Designing a minibinder against a bacterial cupin domain-containing protein

The surface this binder covers joins a helical stretch of the target, a bacterial cupin domain-containing protein, to neighbouring strands and a loop near its C-terminus. It mixes nonpolar patches with charged side chains. The binder has 64 residues and two helices. All structures here are models, and every verdict on whether binding rises, falls or holds comes from computation, not experiment.

Target sequence: MSTEPRVLKFDDIEWVDESKNANAPKELIEKAKELGAGRKHVARGVGGLWCQYSTMPAGYHVPPHSHDQNELLIVVSGGCEVWPSGANGPSMELRAKDSVILAANHEYSFTCGDDGMEFFVLRPGDAAASFG

Starting binder: QIISKKSKDEQIKMLQEMYKIVNKMYKKVKKSGHNKNTKKLIKILERQLNMIIFMFMALDESSQ

This is the structural model for those sequences.
């Protein structure tokens, strides 16, 4: 049996320790933590699913970027303004229970609203990010 | 002109250079005190630092 059920309790999943990212400056990592930015690896390839929980503070801007896998972003709380068709295209507001689907290599950006945002990202596997 | 996508390592190097520049400006502006002009500039620089934070976290998501 290659895919036995697993219960993934949020409180049993550890927060990613960003200080272990040797590439990122430690002062910057501490600032992100103070602002309330964080993430949990819910699933990393178990059963072919990738899922990350993230929290971002008010006004957090995610610059134009893409991933080389299809992506579903689901808002849990708060919200954002998303540009799903590039910076010069129309924006749309996402609130709790809203989602956006982005095809592999499709560039998008978003800005968190006044209450910040909690959200899940689901992908069919590991993905490489690209900026610009 | 055909432009290849940058590798993870190339993007990390670019981010580290961006951070040095933005952080140096941020520290200088914060030392200048808090008046109307520096408050606006501080907000701009903090937004840039937040974008750099995200980019480092996003590049770290890959197991590659």
């Amino acid at each position: 049996m290659s895919t036995e059920p697993r219960v993934l309790k949020f409180d049993d999943i550890e927060w990613v320790d960003e200080s272990k990212n040797a590439n990122a400056p430690k002062e910057l990592i501490e600032k992100a933590k103070e602002l309330g930015a964080g993430r949990k690896h819910v699933a990393r390839g178990v059963g072919g699913l990738w899922c990350q929980y993230s929290t971002m503070p008010a006004g957090y801007h995610v610059p134009p970027h893409s991933h080389d896998q299809n992506e579903l972003l689901i808002v849990v709380s708060g919200g954002c303004e998303v540009w799903p068709s590039g910076a010069n295209g129309p924006s749309m507001e996402l609130r709790a229970k809203d989602s956006v689907i982005l095809a592999a290599n499709h560039e998008y950006s978003f800005t968190c609203g006044d209450d910040g945002m909690e959200f899940f990202v689901l992908r069919p596997g590991d993905a490489a990010a690209s900026f610009g | 002109q055909i432009i290849s996508k940058k590798s993870k390592d190339e993007q990390i190097k670019m981010l580290q250079e961006m951070y040095k520049i933005v952080n140096k400006m941020y520290k200088k502006v914060k030392k200048s005190g808090h008046n109307k002009n520096t408050k606006k500039l501080i907000k701009i620089l903090e937004r840039q630092l937040n974008m750099i934070i995200f980019m480092f976290m996003a590049l770290d998501e890959s197991s590659q």

Each mutant alters the binder and is compared with the incumbent, the best design so far.

What does K5Q do in the first helix, where the lysine hydrogen-bonds to target N105? Predicted binding is about unchanged. Glutamine loses that bond and only grazes target S130, so the bond seems dispensable. The starting design remains the incumbent.

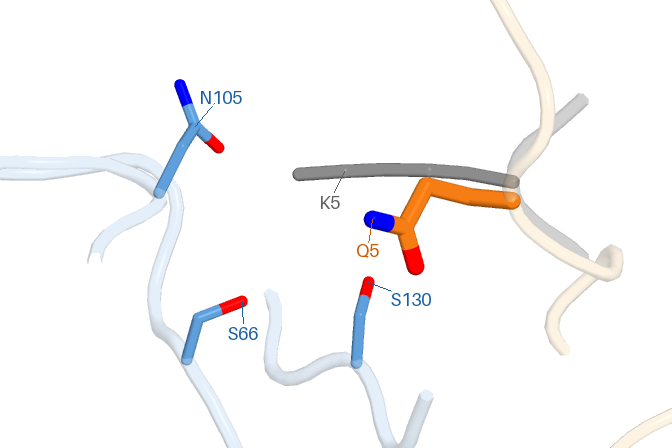
K5Q near target N105 and S130, with the old side chain gray, the new one orange and target residues blue. The close-ups each come from a single predicted structure, whose polar contacts are dashed; the description keeps to bonds found in a majority of the models.

How does M51W/M57Q fare in the second helix? M51 rests against target H61 and P63, while M57 touches target E18 and bonds through its backbone to R39. The predicted effect is negative. Tryptophan keeps only P63, glutamine only E18, and binder F54 and A58 lose target F131. Disturbed packing may be responsible, but neither mutation can be blamed alone.

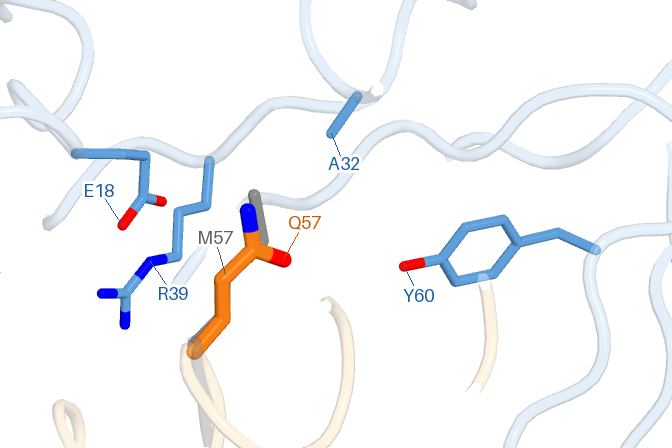
M57Q with target E18, A32, R39 and Y60.

And M57K, which puts a positive charge where methionine lies against target E18? It is predicted to bind more weakly. Lysine forms a salt bridge with E18, but the backbone bond to target R39 goes, as do contacts with target A129 and W50. Sitting against the positive R39 may offset the attraction.

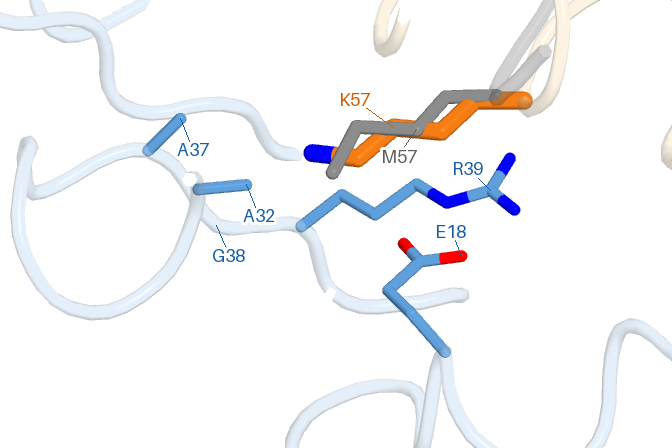
M57K with target E18, R39 and their neighbours.

What follows from Y19G, which removes a first-helix ring lying against target P25 and L28? Predicted binding holds roughly steady. Glycine scarcely reaches L28, but binder N23 and Y26 find new contacts on the target helix, perhaps compensating. The mutation is not kept.

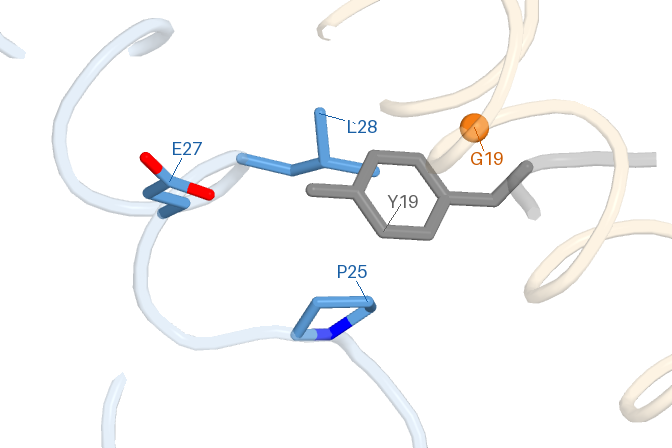
Y19G with target P25, E27 and L28.

In the second helix, I53 touches target L28 and A32; what does I53F bring? It is predicted to boost binding and becomes the incumbent. The ring keeps both partners and adds target E18 and I29, probably filling space that isoleucine left empty. Binder E61 also gains a salt bridge with target R39.

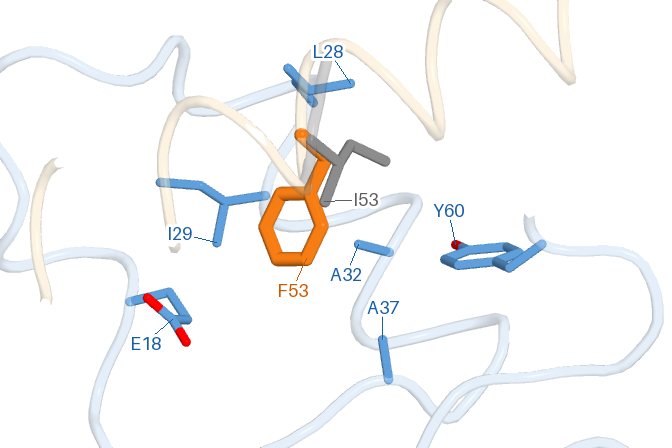
I53F with target E18, L28, I29, A32, A37 and Y60.

What about Y19M/L59G, changing the tyrosine over target P25 and L28 and the leucine against target F131? The predicted effect is strongly negative, and the model cannot place the binder reliably. Since position 19 tolerated glycine, suspicion falls on L59G, which removes a nonpolar contact and may loosen the helix, though it is not tested alone.

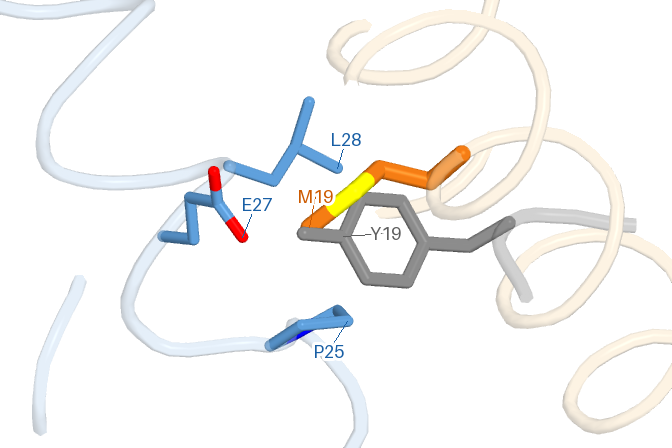
Y19M with target P25, E27 and L28.

Where does E46V/M51L lead, given that E46 only brushes target K31 and M51 meets target H61 and P63? This mutant is predicted to bind much more weakly. Valine grazes target L35, and leucine holds P63 but not H61. Both replacements for M51 have lost H61, yet both came with another mutation, and such small contact changes do not explain so large a drop.

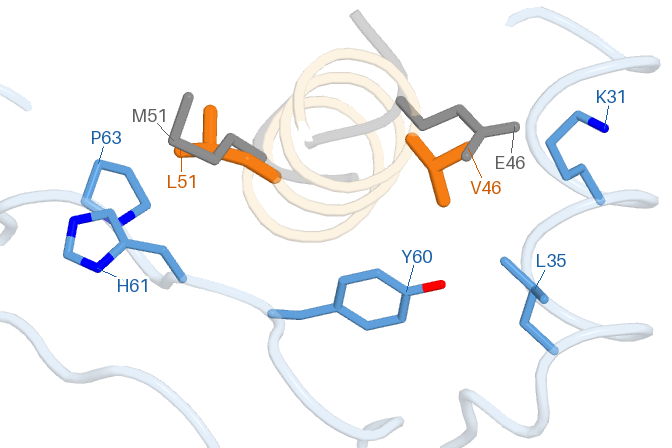
M51L and E46V with target K31, L35, Y60, H61 and P63.

What happens with F54Q/E61Q? F54 nestles among target M56, V62, P63, H65 and F131, while E61 forms salt bridges with target R39 and R123 and contacts W50 and Q52. The pair is predicted to diminish binding. Q54 loses P63, H65 and F131, and Q61 makes only glancing contacts. Lost aromatic packing, lost charge pairing or both could account for it.

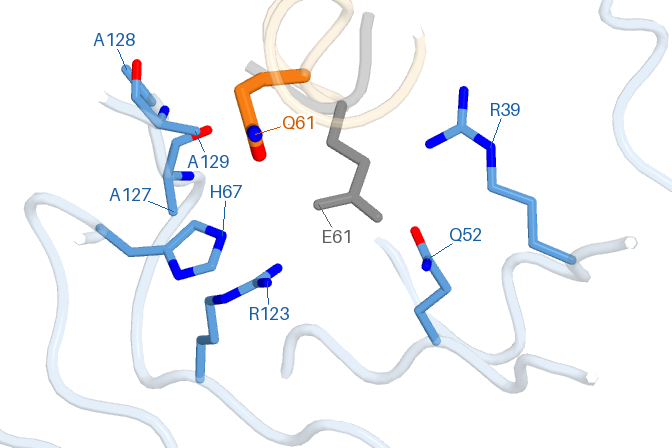
E61Q with target R39, Q52, H67, R123 and nearby loop residues.

At the binder's C-terminus, Q64 hydrogen-bonds to target R44; what comes of Q64N? The predicted effect is neutral. The shorter asparagine holds no lasting contact, suggesting that this probably mobile end contributes little. The incumbent stays.

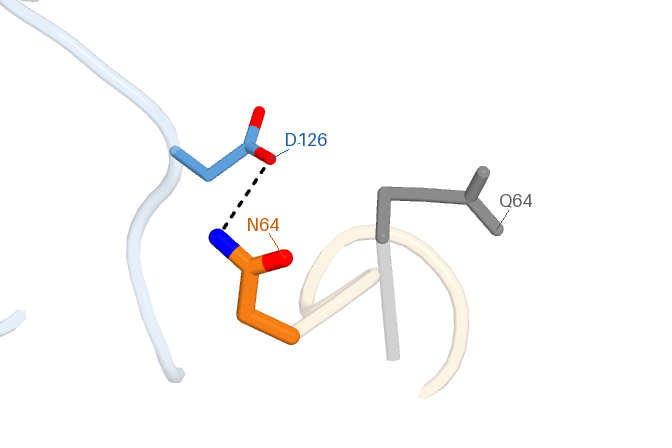
Q64N near target D126, with the old binder laid onto the new pose.

How about N50M/E61W, replacing an asparagine against target Y60 and the glutamate paired with target R39 and R123? Predicted binding is much the same, and the pair is not kept. Methionine adds target A32 and L35, while tryptophan trades the salt bridges for contacts with target H41, Q52, D126 and A127. Gains and losses may cancel, or the salt bridges may matter little.

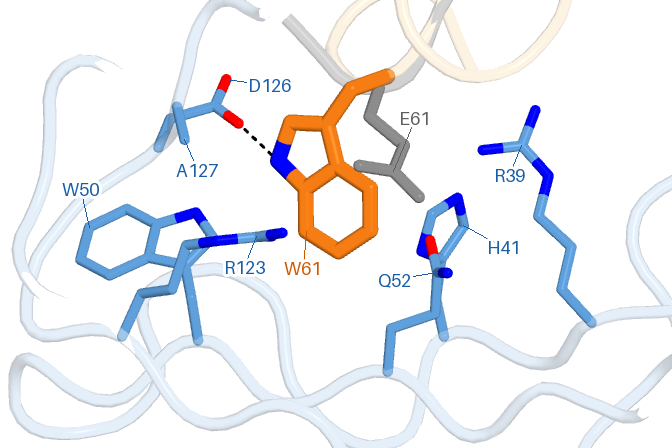
E61W with target R39, H41, W50, Q52, R123, D126 and A127.

What does S62Q do at the end of the second helix, where serine touches target A128? The predicted effect is negligible. Glutamine keeps A128 and bonds to the backbone of target A129, but such a bond may gain little over bonding to water. Serine stays.

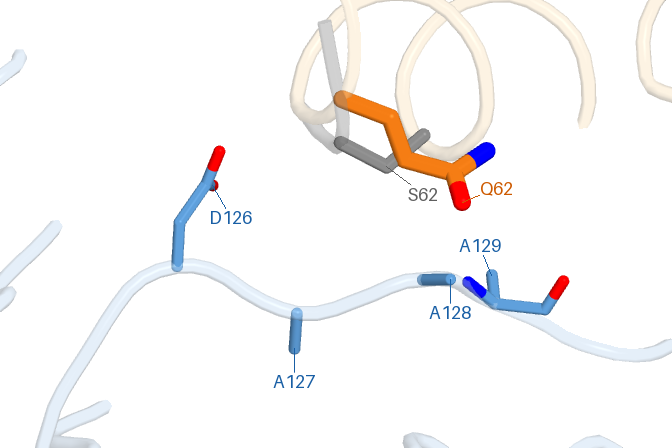
S62Q with target D126, A127, A128 and A129.

L49 leans on target L28, so how does L49V compare? It is predicted to bind more weakly. Valine still touches L28, so the contacts alone give no explanation. Its shorter, branched side chain may fit less snugly and is generally less suited to a helix.

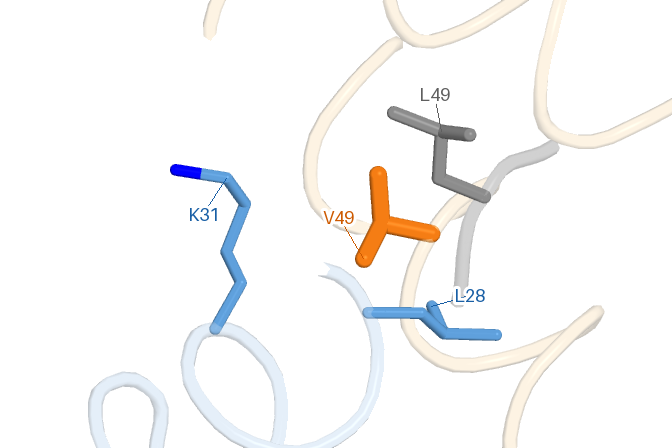
L49V with target L28 and K31.

What is the effect of F56D, at a ring lying across target N23, A24, P25 and L28? It is predicted to diminish binding sharply, and no trustworthy arrangement of the complex emerges. Aspartate probably both forfeits the ring's packing and brings a charge onto a largely nonpolar patch.

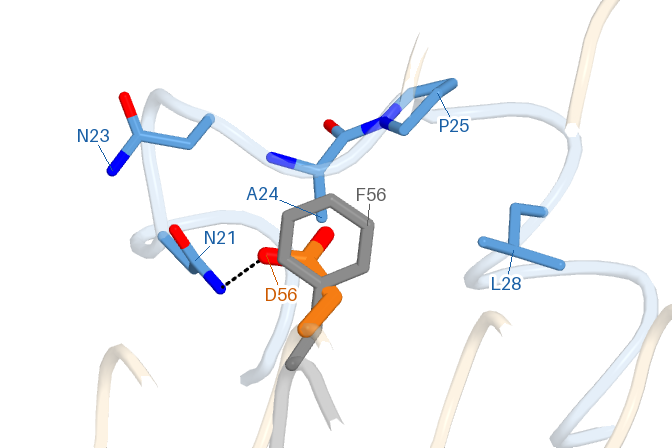
F56D with target N21, N23, A24, P25 and L28.

And F56M, a flexible nonpolar chain in place of the same ring? The predicted effect is negative. Methionine keeps target A24 and P25 but loses N23 and L28. Together, the two mutants suggest that this site needs the ring's breadth as well as its nonpolar character.

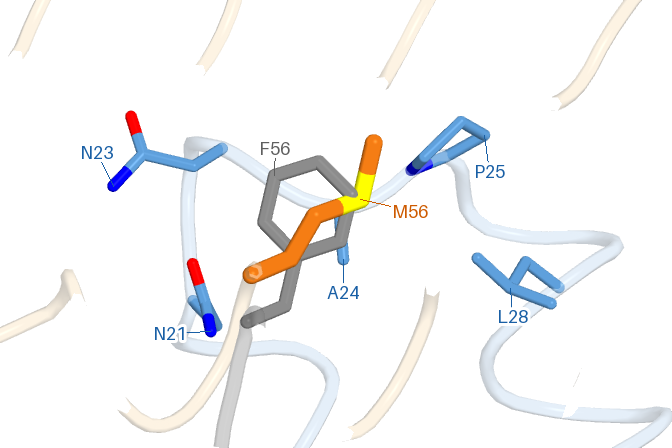
F56M with target N21, N23, A24, P25 and L28.

Back in the first helix, what does Y19W do to the contact with target P25 and L28? This mutant is predicted to bind more tightly and becomes the incumbent. Tryptophan keeps both and extends to target E27, while binder E46 settles against target L35. Tyrosine was dispensable, but a larger ring apparently covers enough extra surface to help.

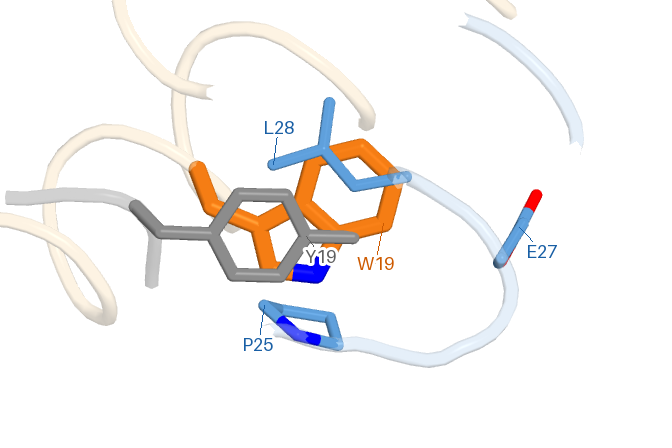
Y19W with target P25, E27 and L28.

How does N50L/M57Q fare, with N50 against target Y60 and M57 against target E18 and R39? The predicted effect is positive, and both mutations enter the incumbent. Leucine spans target A32, L35, P57 and Y60, a plausible home for a nonpolar side chain, and glutamine hydrogen-bonds to E18. Neither is tested alone, so the credit stays with the pair. M57Q also appeared in a losing mutant, a reminder that a pair's result need not apply to each member.

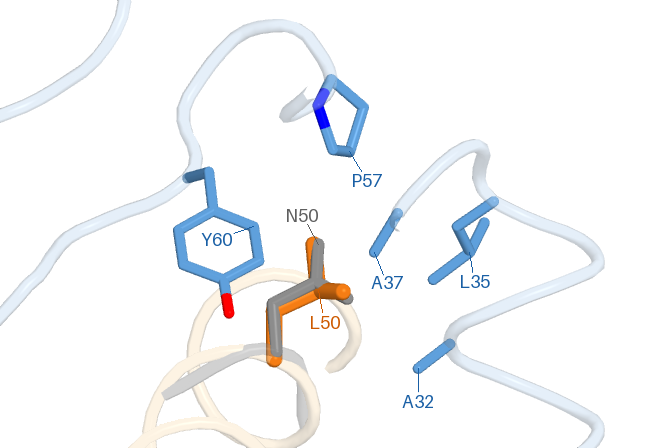
N50L with target A32, L35, A37, P57 and Y60.

What of Q1S, at an N-terminal residue with no persistent target contact? Predicted binding is essentially unaltered. Serine finds no stable partner either, as fits a position outside the interface, and is not kept.

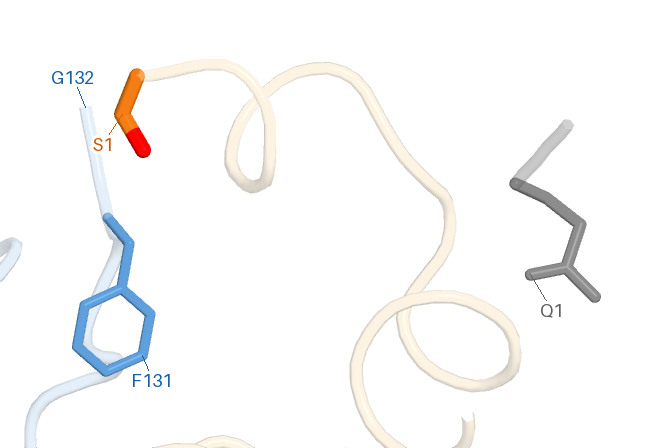
Q1S with target F131 and G132, the old binder laid onto the new pose.

What does S62Q do in this incumbent, where serine both touches target A128 and bonds to the backbone of A129? The predicted effect is again neutral, and serine stays. This time glutamine keeps no regular contact, suggesting that these contacts count for little.

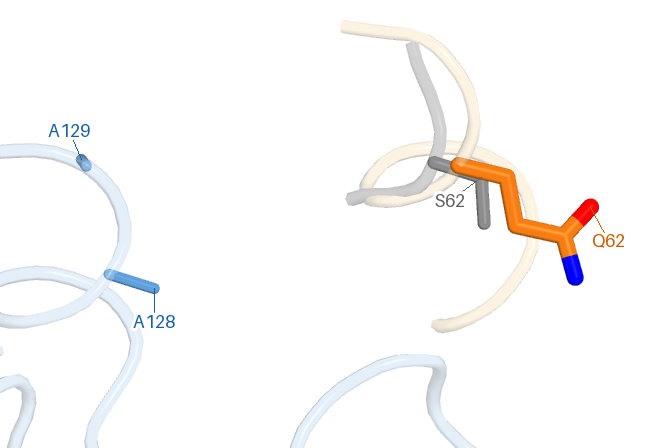
S62Q with target A128 and A129.

The best design carries Y19W/N50L/I53F/M57Q. It is predicted to bind far more tightly than the start, and its interface is modelled with confidence.

Final binder: QIISKKSKDEQIKMLQEMWKIVNKMYKKVKKSGHNKNTKKLIKILERQLLMIFFMFQALDESSQ

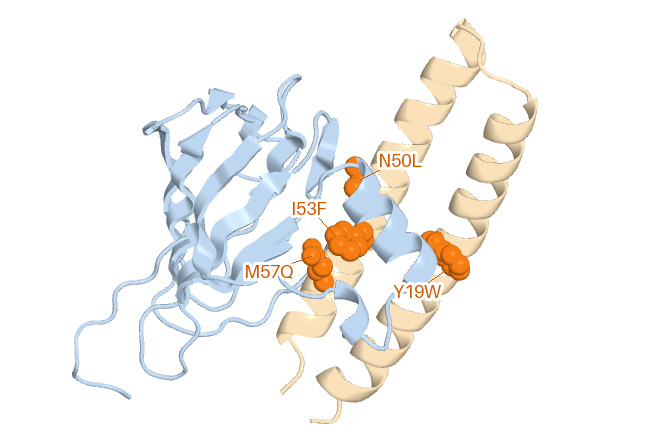
The final complex, with the target pale blue, the binder pale orange and the side chains that differ from the start as orange spheres.

So what does this target want? The predictions favor broad nonpolar coverage of the region around target P25, L28, I29 and A32. On the binder, that means phenylalanine at 53 and 56, tryptophan at 19 and leucine at 49. They also favor leucine at 50, facing target L35 and Y60, together with glutamine at 57, bonded to target E18. Binder M51, F54 and L59, which cover target H61, P63 and F131, look worth retaining, although that evidence comes only from paired mutations.

The predictions argue against aspartate or methionine at 56, valine at 49 and lysine at 57, and they counsel caution with glycine at 59. Polar swaps at binder positions 1, 5, 62 and 64 leave modelled binding about where it was.